The target was deoxyuridine 5'-triphosphate nucleotidohydrolase from Caulobacter vibrioides.

Target sequence: MSAIPAGLAIRFKRWEGNADLPVPAYATVGAAGFDLRAHVPDDAPIVLKPGARCMAPTGFSVAIPDGYEMQVRPRSGLALKNGVTVVNAPGTVDSDYRGQVCVLLINLGEEDFTIRRGDRIAQGVIAAAPQWPLVEVEDLDATERGAGGFGSTGV

Starting minibinder sequence: MPDFDVTPEEEETLRWMARQLVRNLPDLGEAEFEEFADQTPFPSEDQRALFRVIFREARRRRRRQ

Every structure and binding effect described here was predicted by computation, and none was measured at the bench.

## Candidate 1

We begin with three edits in the binder's first helix: glutamate 10 to glutamine, glutamate 12 to lysine and leucine 21 to lysine. Together they were predicted to destabilize the complex severely compared with the parent, meaning the best design so far, here the starting one.

No reliable binding pose emerged. In the parent, Glu10 had rested on target Trp15 and Leu21 on target Leu104, while Glu12 lay along target Tyr97, Arg98 and Gly99, hydrogen bonding to the Arg98 backbone. Positive charge beside an arginine or against a leucine could have been costly.

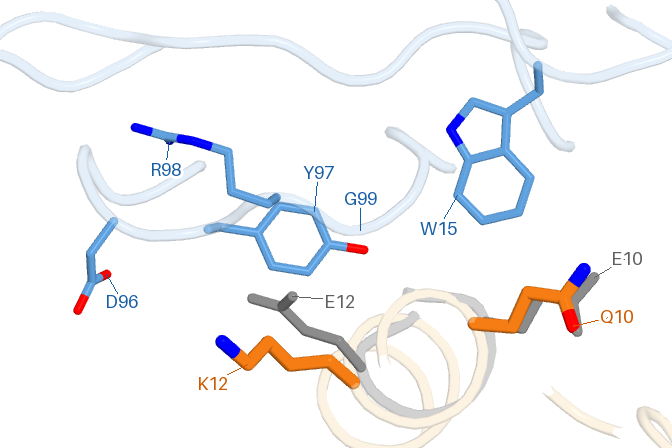
Glutamate 12 to lysine and glutamate 10 to glutamine are overlaid on the parent's pose near target Trp15, Tyr97 and Arg98, with old side chains gray, new ones orange and target residues blue. Each close-up shows one of several predicted models, with close polar atoms joined by dashes; only those that persist from model to model count as bonds in the text.

## Candidate 2

Next came methionine 17 to serine in the first helix, with glutamate 35 to glutamine and phenylalanine 36 to lysine in the second. This candidate was predicted to bind far more weakly.

It could not be placed with confidence. Met17 had packed against target Met55, and Phe36 had covered target Arg53, Cys54, Met55 and Leu104, whereas Glu35 only grazed target Lys49. Stripping hydrophobic cover from around Met55 was a plausible cause.

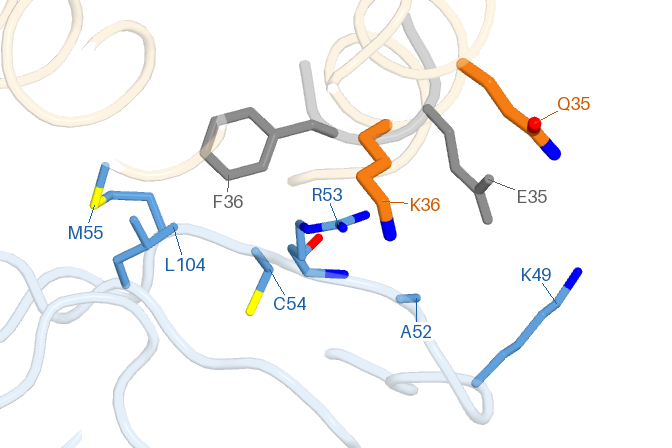
Phenylalanine 36 to lysine and glutamate 35 to glutamine are overlaid on the parent's pose near target Lys49, Arg53 and Met55.

## Candidate 3

A single edit, proline 41 to lysine, was predicted to be highly damaging.

The proline, in the loop after the second helix, had nestled against target Ile46 and Pro57. With lysine, no dependable pose was found. A flexible, charged chain probably suited that nonpolar spot poorly, and the loop may also have needed proline's rigidity.

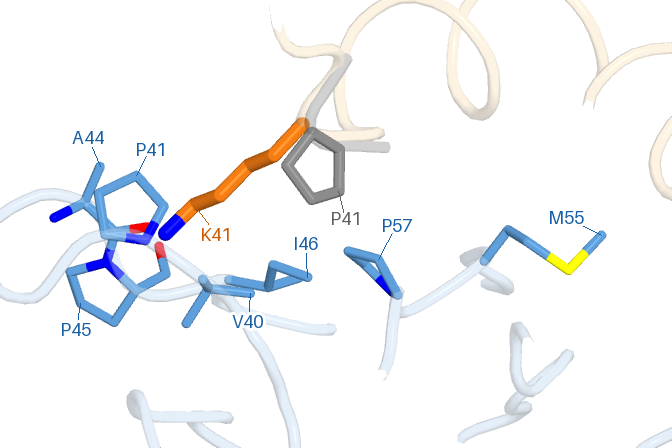
Proline 41 to lysine is overlaid on the parent's pose near target Ile46 and Pro57.

## Candidate 4

Tryptophan 16 to valine, leucine 28 to tryptophan and phenylalanine 36 to valine were combined, and the prediction was a greatly destabilized complex.

The pose was again uncertain. Trp16, in the first helix, had contacted target Met55, Tyr97 and Cys102, while loop residue Leu28 merely brushed target Arg53. Shrinking both Trp16 and Phe36 probably removed too much packing surface, though the bulk added at 28 could also have mattered.

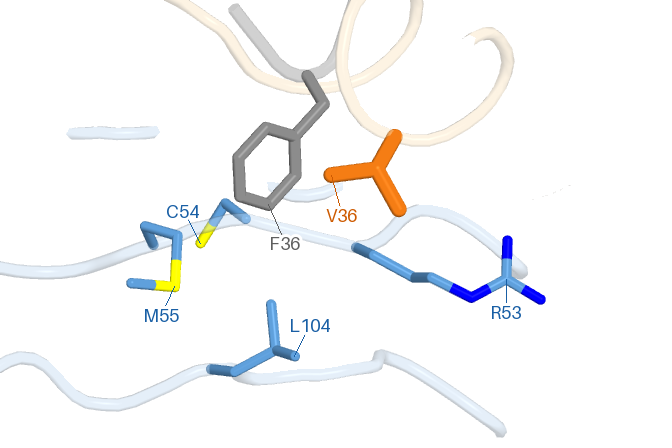
Phenylalanine 36 to valine is shown with target Arg53, Cys54, Met55 and Leu104.

## Candidate 5

With phenylalanine 36 to leucine alone, the binder was predicted to bind more tightly.

Leucine kept the contacts with target Arg53, Cys54 and Met55 but gave up Leu104, which binder Leu25 now reached. Binder Met17 gained target Cys102 and Leu21 gained Met55, although Thr40 stopped packing on Met55. A somewhat smaller, still hydrophobic side chain may have let its neighbours settle closer. This candidate became the parent.

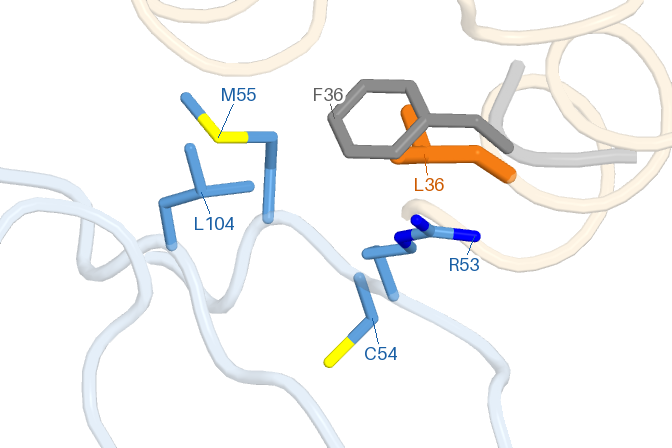
Phenylalanine 36 to leucine is shown with target Arg53, Cys54, Met55 and Leu104.

## Candidate 6

Changing leucine 21 to asparagine was predicted to weaken binding drastically.

Leu21 had sat against target Met55 and Leu104, and its replacement left no credible pose. Asparagine is close to leucine in size, so polarity was the likely problem: an amide is costly to bury without hydrogen-bond partners. Lysine here in candidate 1 fitted the same reading.

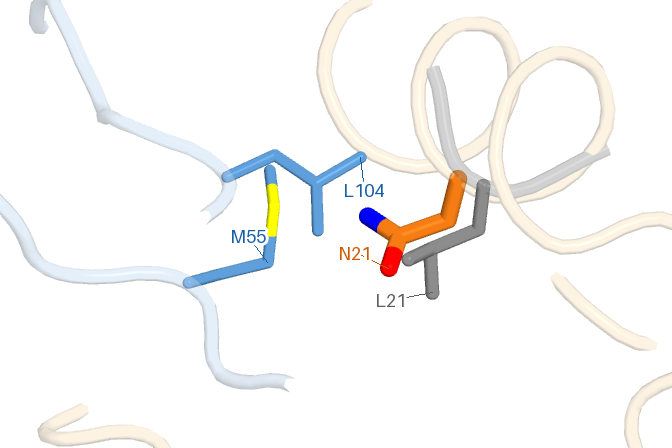
Leucine 21 to asparagine is overlaid on the parent's pose beside target Met55 and Leu104.

## Candidate 7

Glutamate 9 to isoleucine, glutamate 12 to leucine and glutamine 20 to valine, all in the first helix, were together predicted to be damaging.

Ile9 kept target Trp15 and added Arg98 and Gly99. Leu12, however, retained only target Tyr97, losing the bond to the Arg98 backbone, and Val20 traded a hydrogen bond with target Asn88 for packing on Leu104. Binder Leu21 and Leu36 left target Met55, while Thr40 re-engaged it. The new contacts apparently did not repay the losses.

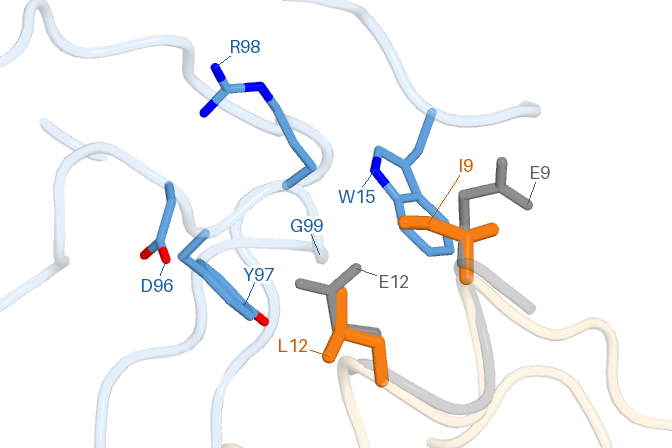
Glutamate 12 to leucine and glutamate 9 to isoleucine are shown with target Trp15, Tyr97, Arg98 and Gly99.

## Candidate 8

The pairing of glutamine 39 to leucine with arginine 60 to alanine was predicted to stabilize the complex.

Gln39, in the second helix, had hydrogen bonded to the backbone of target Val47. Leucine only skimmed that strand and target Ala52, Arg53 and Cys54. Binder Glu32 lost its salt bridge to Arg53, but Leu28 now packed there, and Thr40 both packed on target Met55 and bonded to its backbone. Position 60, in the third helix, had no lasting target contact either way. The gain may therefore have come through neighbouring residues. Both edits passed into the new parent.

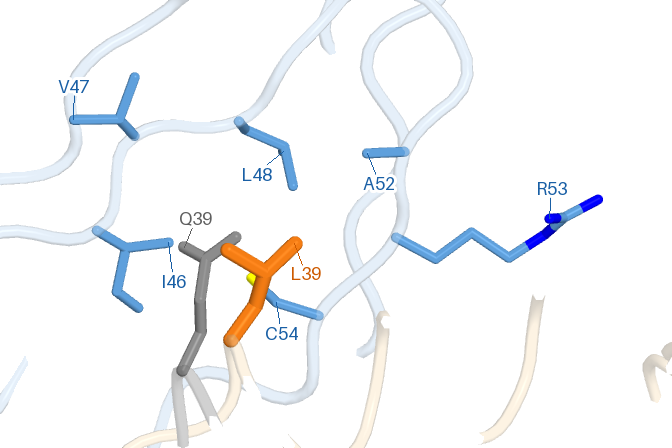
Glutamine 39 to leucine is shown with target Ile46, Val47, Leu48, Arg53 and Cys54.

## Candidate 9

Here glutamate 9 to leucine joined two loop edits, leucine 25 to glutamate and leucine 28 to isoleucine. Weaker binding was predicted.

Leu9 added target Arg98 to its Trp15 contact, and Ile28 stayed on target Arg53. Glu25 formed a salt bridge with Arg53 and kept target Val87, but lost Leu104. Binder Leu21 lost Leu104 too, and Glu12 left target Gly99. The ion pair may have been a poor exchange for that hydrophobic packing.

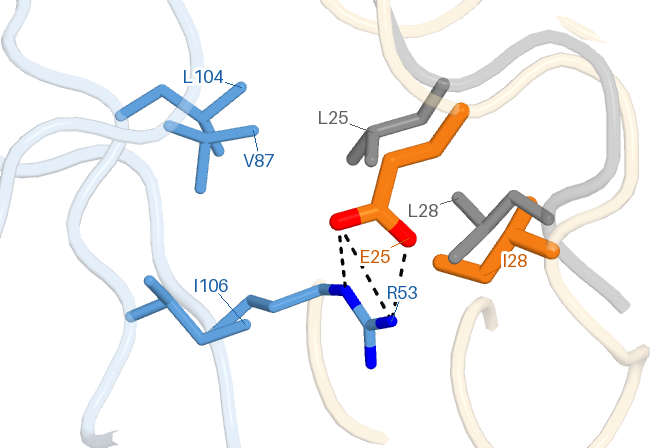
Leucine 25 to glutamate and leucine 28 to isoleucine are shown with target Arg53, Val87 and Leu104.

## Candidate 10

On its own, tryptophan 16 to histidine was predicted to destabilize the complex.

Tryptophan had spanned target Tyr97 and Cys102, whereas histidine touched only Tyr97. The smaller, more polar ring seemingly could not fill the site.

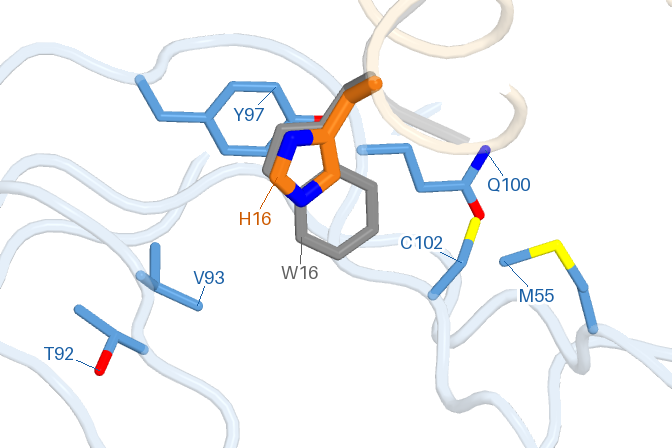
Tryptophan 16 to histidine is shown with target Met55, Tyr97 and Cys102.

## Candidate 11

Glutamate 9 to leucine, tryptophan 16 to histidine and leucine 25 to glutamate made a candidate predicted to bind much more weakly.

Leu9 spread across target Trp15, Arg98 and Gly99, as binder Glu12 left Gly99. His16 lost target Cys102, and Glu25 again swapped target Leu104 for a salt bridge with Arg53. Thinning two hydrophobic contacts at once probably outweighed anything Leu9 offered.

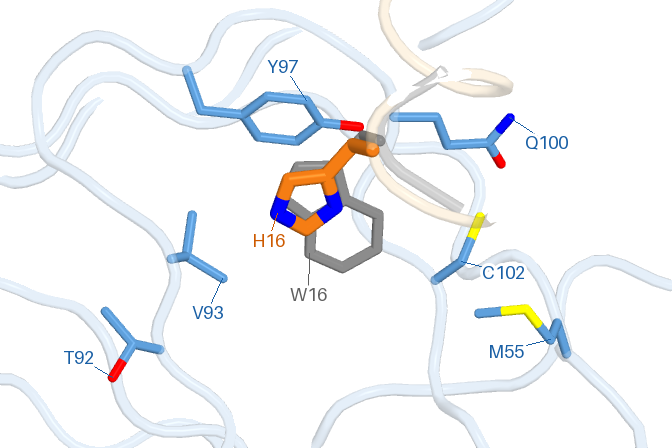
Tryptophan 16 to histidine is shown near target Tyr97, Gln100 and Cys102.

## Candidate 12

A less stable complex was predicted for glutamate 9 to asparagine, glutamate 32 to aspartate and leucine 36 to alanine.

Asn9 remained on target Trp15, and Asp32 turned a glancing contact with target Arg53 into a salt bridge. Ala36 kept Arg53 but lost Cys54. Binder Glu12 gained a bond to the target's Gly99 backbone, and binder Phe51 reached target Met55. Alanine may simply have been too small, although it was not tested alone.

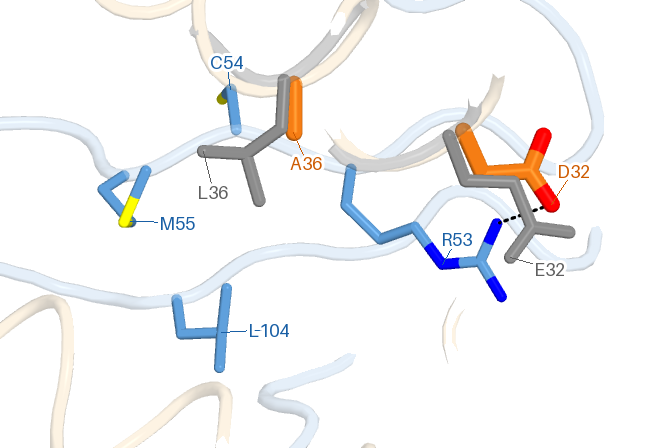
Leucine 36 to alanine and glutamate 32 to aspartate are shown with target Arg53, Cys54 and Met55.

## Candidate 13

The edit leucine 39 to lysine was predicted to be damaging.

Lysine replaced leucine's light contacts with a hydrogen bond to the backbone of target Val47. Meanwhile binder Leu28 came off target Arg53, and Thr40 lost both its packing and its bond with target Met55. Making the new bond may have pulled these neighbours out of position.

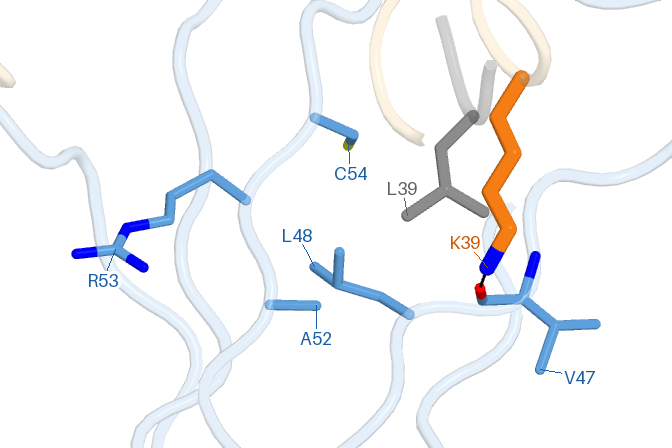
Leucine 39 to lysine is shown with target Val47, Leu48 and Arg53.

## Candidate 14

Reverting leucine 39 to glutamine was predicted to loosen binding.

The bond to target Val47 returned, and binder Thr40's bond to the target's Met55 backbone disappeared. Both polar replacements thus made the same unfavorable trade. Because Ala60 stayed in place, this comparison supported a contribution from Leu39 itself in candidate 8.

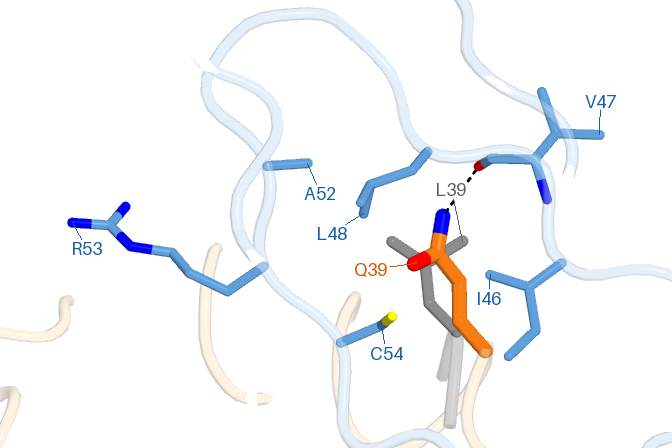
Leucine 39 to glutamine is shown with target Ile46, Val47 and Cys54.

## Candidate 15

Tryptophan 16 to histidine together with leucine 25 to glutamate was predicted to destabilize the complex strongly.

As before, position 16 lost target Cys102, position 25 exchanged target Leu104 for a salt bridge with Arg53, and binder Glu12 left target Gly99. The setback exceeded that of His16 alone, pointing to a cost from Glu25. It also showed that candidate 11's large drop did not require Leu9.

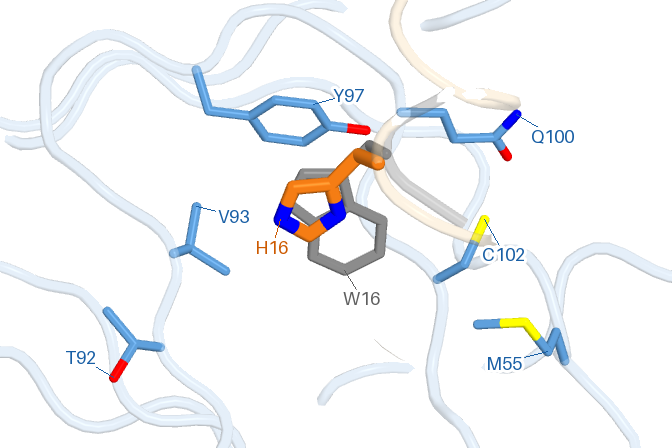
Tryptophan 16 to histidine is shown beside target Val93, Tyr97 and Cys102.

## Candidate 16

For threonine 13 to tryptophan, in the first helix, the prediction was far weaker binding.

Tryptophan preserved threonine's packing and backbone hydrogen bond with target Gln100, and added target Trp15 and Cys102. Yet binder Glu12 lost target Tyr97, Gly99 and its bond to the Arg98 backbone. The bulky ring probably wedged its neighbour away from the target loop.

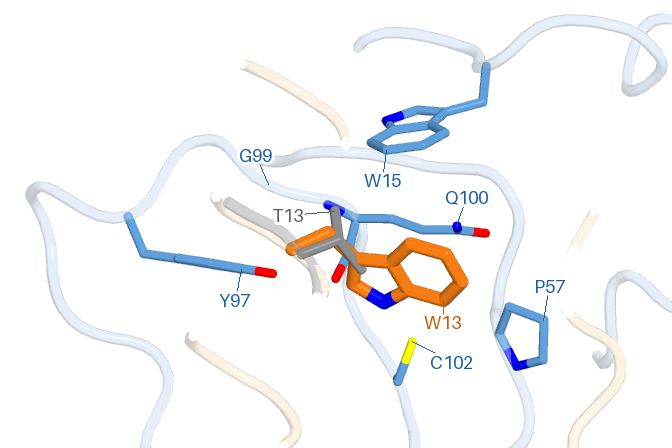
Threonine 13 to tryptophan is shown with target Trp15, Tyr97, Gln100 and Cys102.

## Candidate 17

Glutamate 9 to leucine, asparagine 24 to alanine and arginine 61 to alanine were jointly predicted to be advantageous.

Leu9 lay against target Arg98 as well as Trp15, while binder Glu12 gave up target Gly99. Ala24, in the first helix, packed on target Asn88 as asparagine had, and position 61 in the third helix made no persistent target contact. Added nonpolar packing and alanine's preference for helices may have helped, but no edit was isolated. All three were kept.

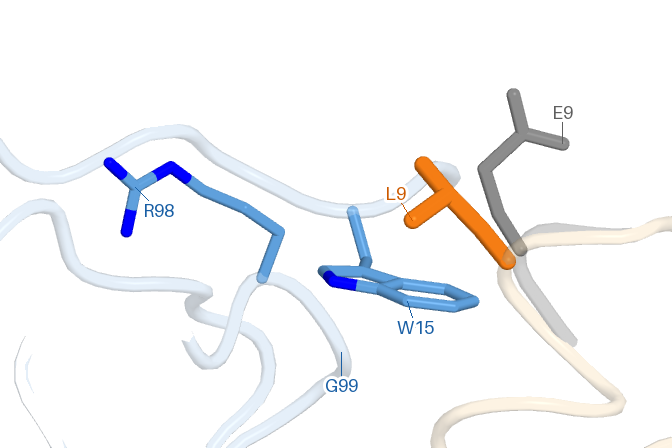
Glutamate 9 to leucine is shown with target Trp15, Arg98 and Gly99.

## What the target wanted

Candidate 17 was the best design overall, predicted to bind far more tightly than the starting one, with a confidently modelled interface. It carried Leu9, Ala24, Leu36, Leu39, Ala60 and Ala61.

Final sequence: MPDFDVTPLEEETLRWMARQLVRALPDLGEAEFEELADLTPFPSEDQRALFRVIFREARAARRRQ

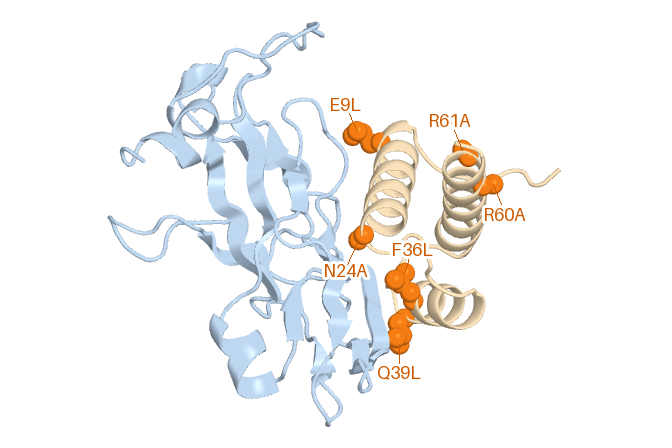
The final complex is shown with the target pale blue, the binder pale orange and the side chains that differ from the start as orange spheres.

The predictions favored hydrophobic cover over the target's strands. On the binder, that meant a large aromatic at 16 against target Tyr97 and Cys102, and leucines at 21 and 25 near target Leu104 and Val87. It also meant leucine at 36 beside target Arg53, leucine at 39, and proline at 41 against target Ile46 and Pro57. Met17 on target Met55 and Leu9 on target Trp15 belonged to this surface too, though neither was tested alone.

Around that core, the favored design kept hydrogen bonds from binder Glu12, Thr13 and Thr40 to the target backbone at Arg98, Gln100 and Met55, and from binder Gln20 to target Asn88.

The predictions argued against polar or charged side chains at binder positions 21, 25, 39 and 41, a smaller ring at 16, tryptophan's bulk at 13 and, less certainly, anything smaller than leucine at 36. Above all, they disfavored gaining a salt bridge or hydrogen bond at the expense of contacts already in place.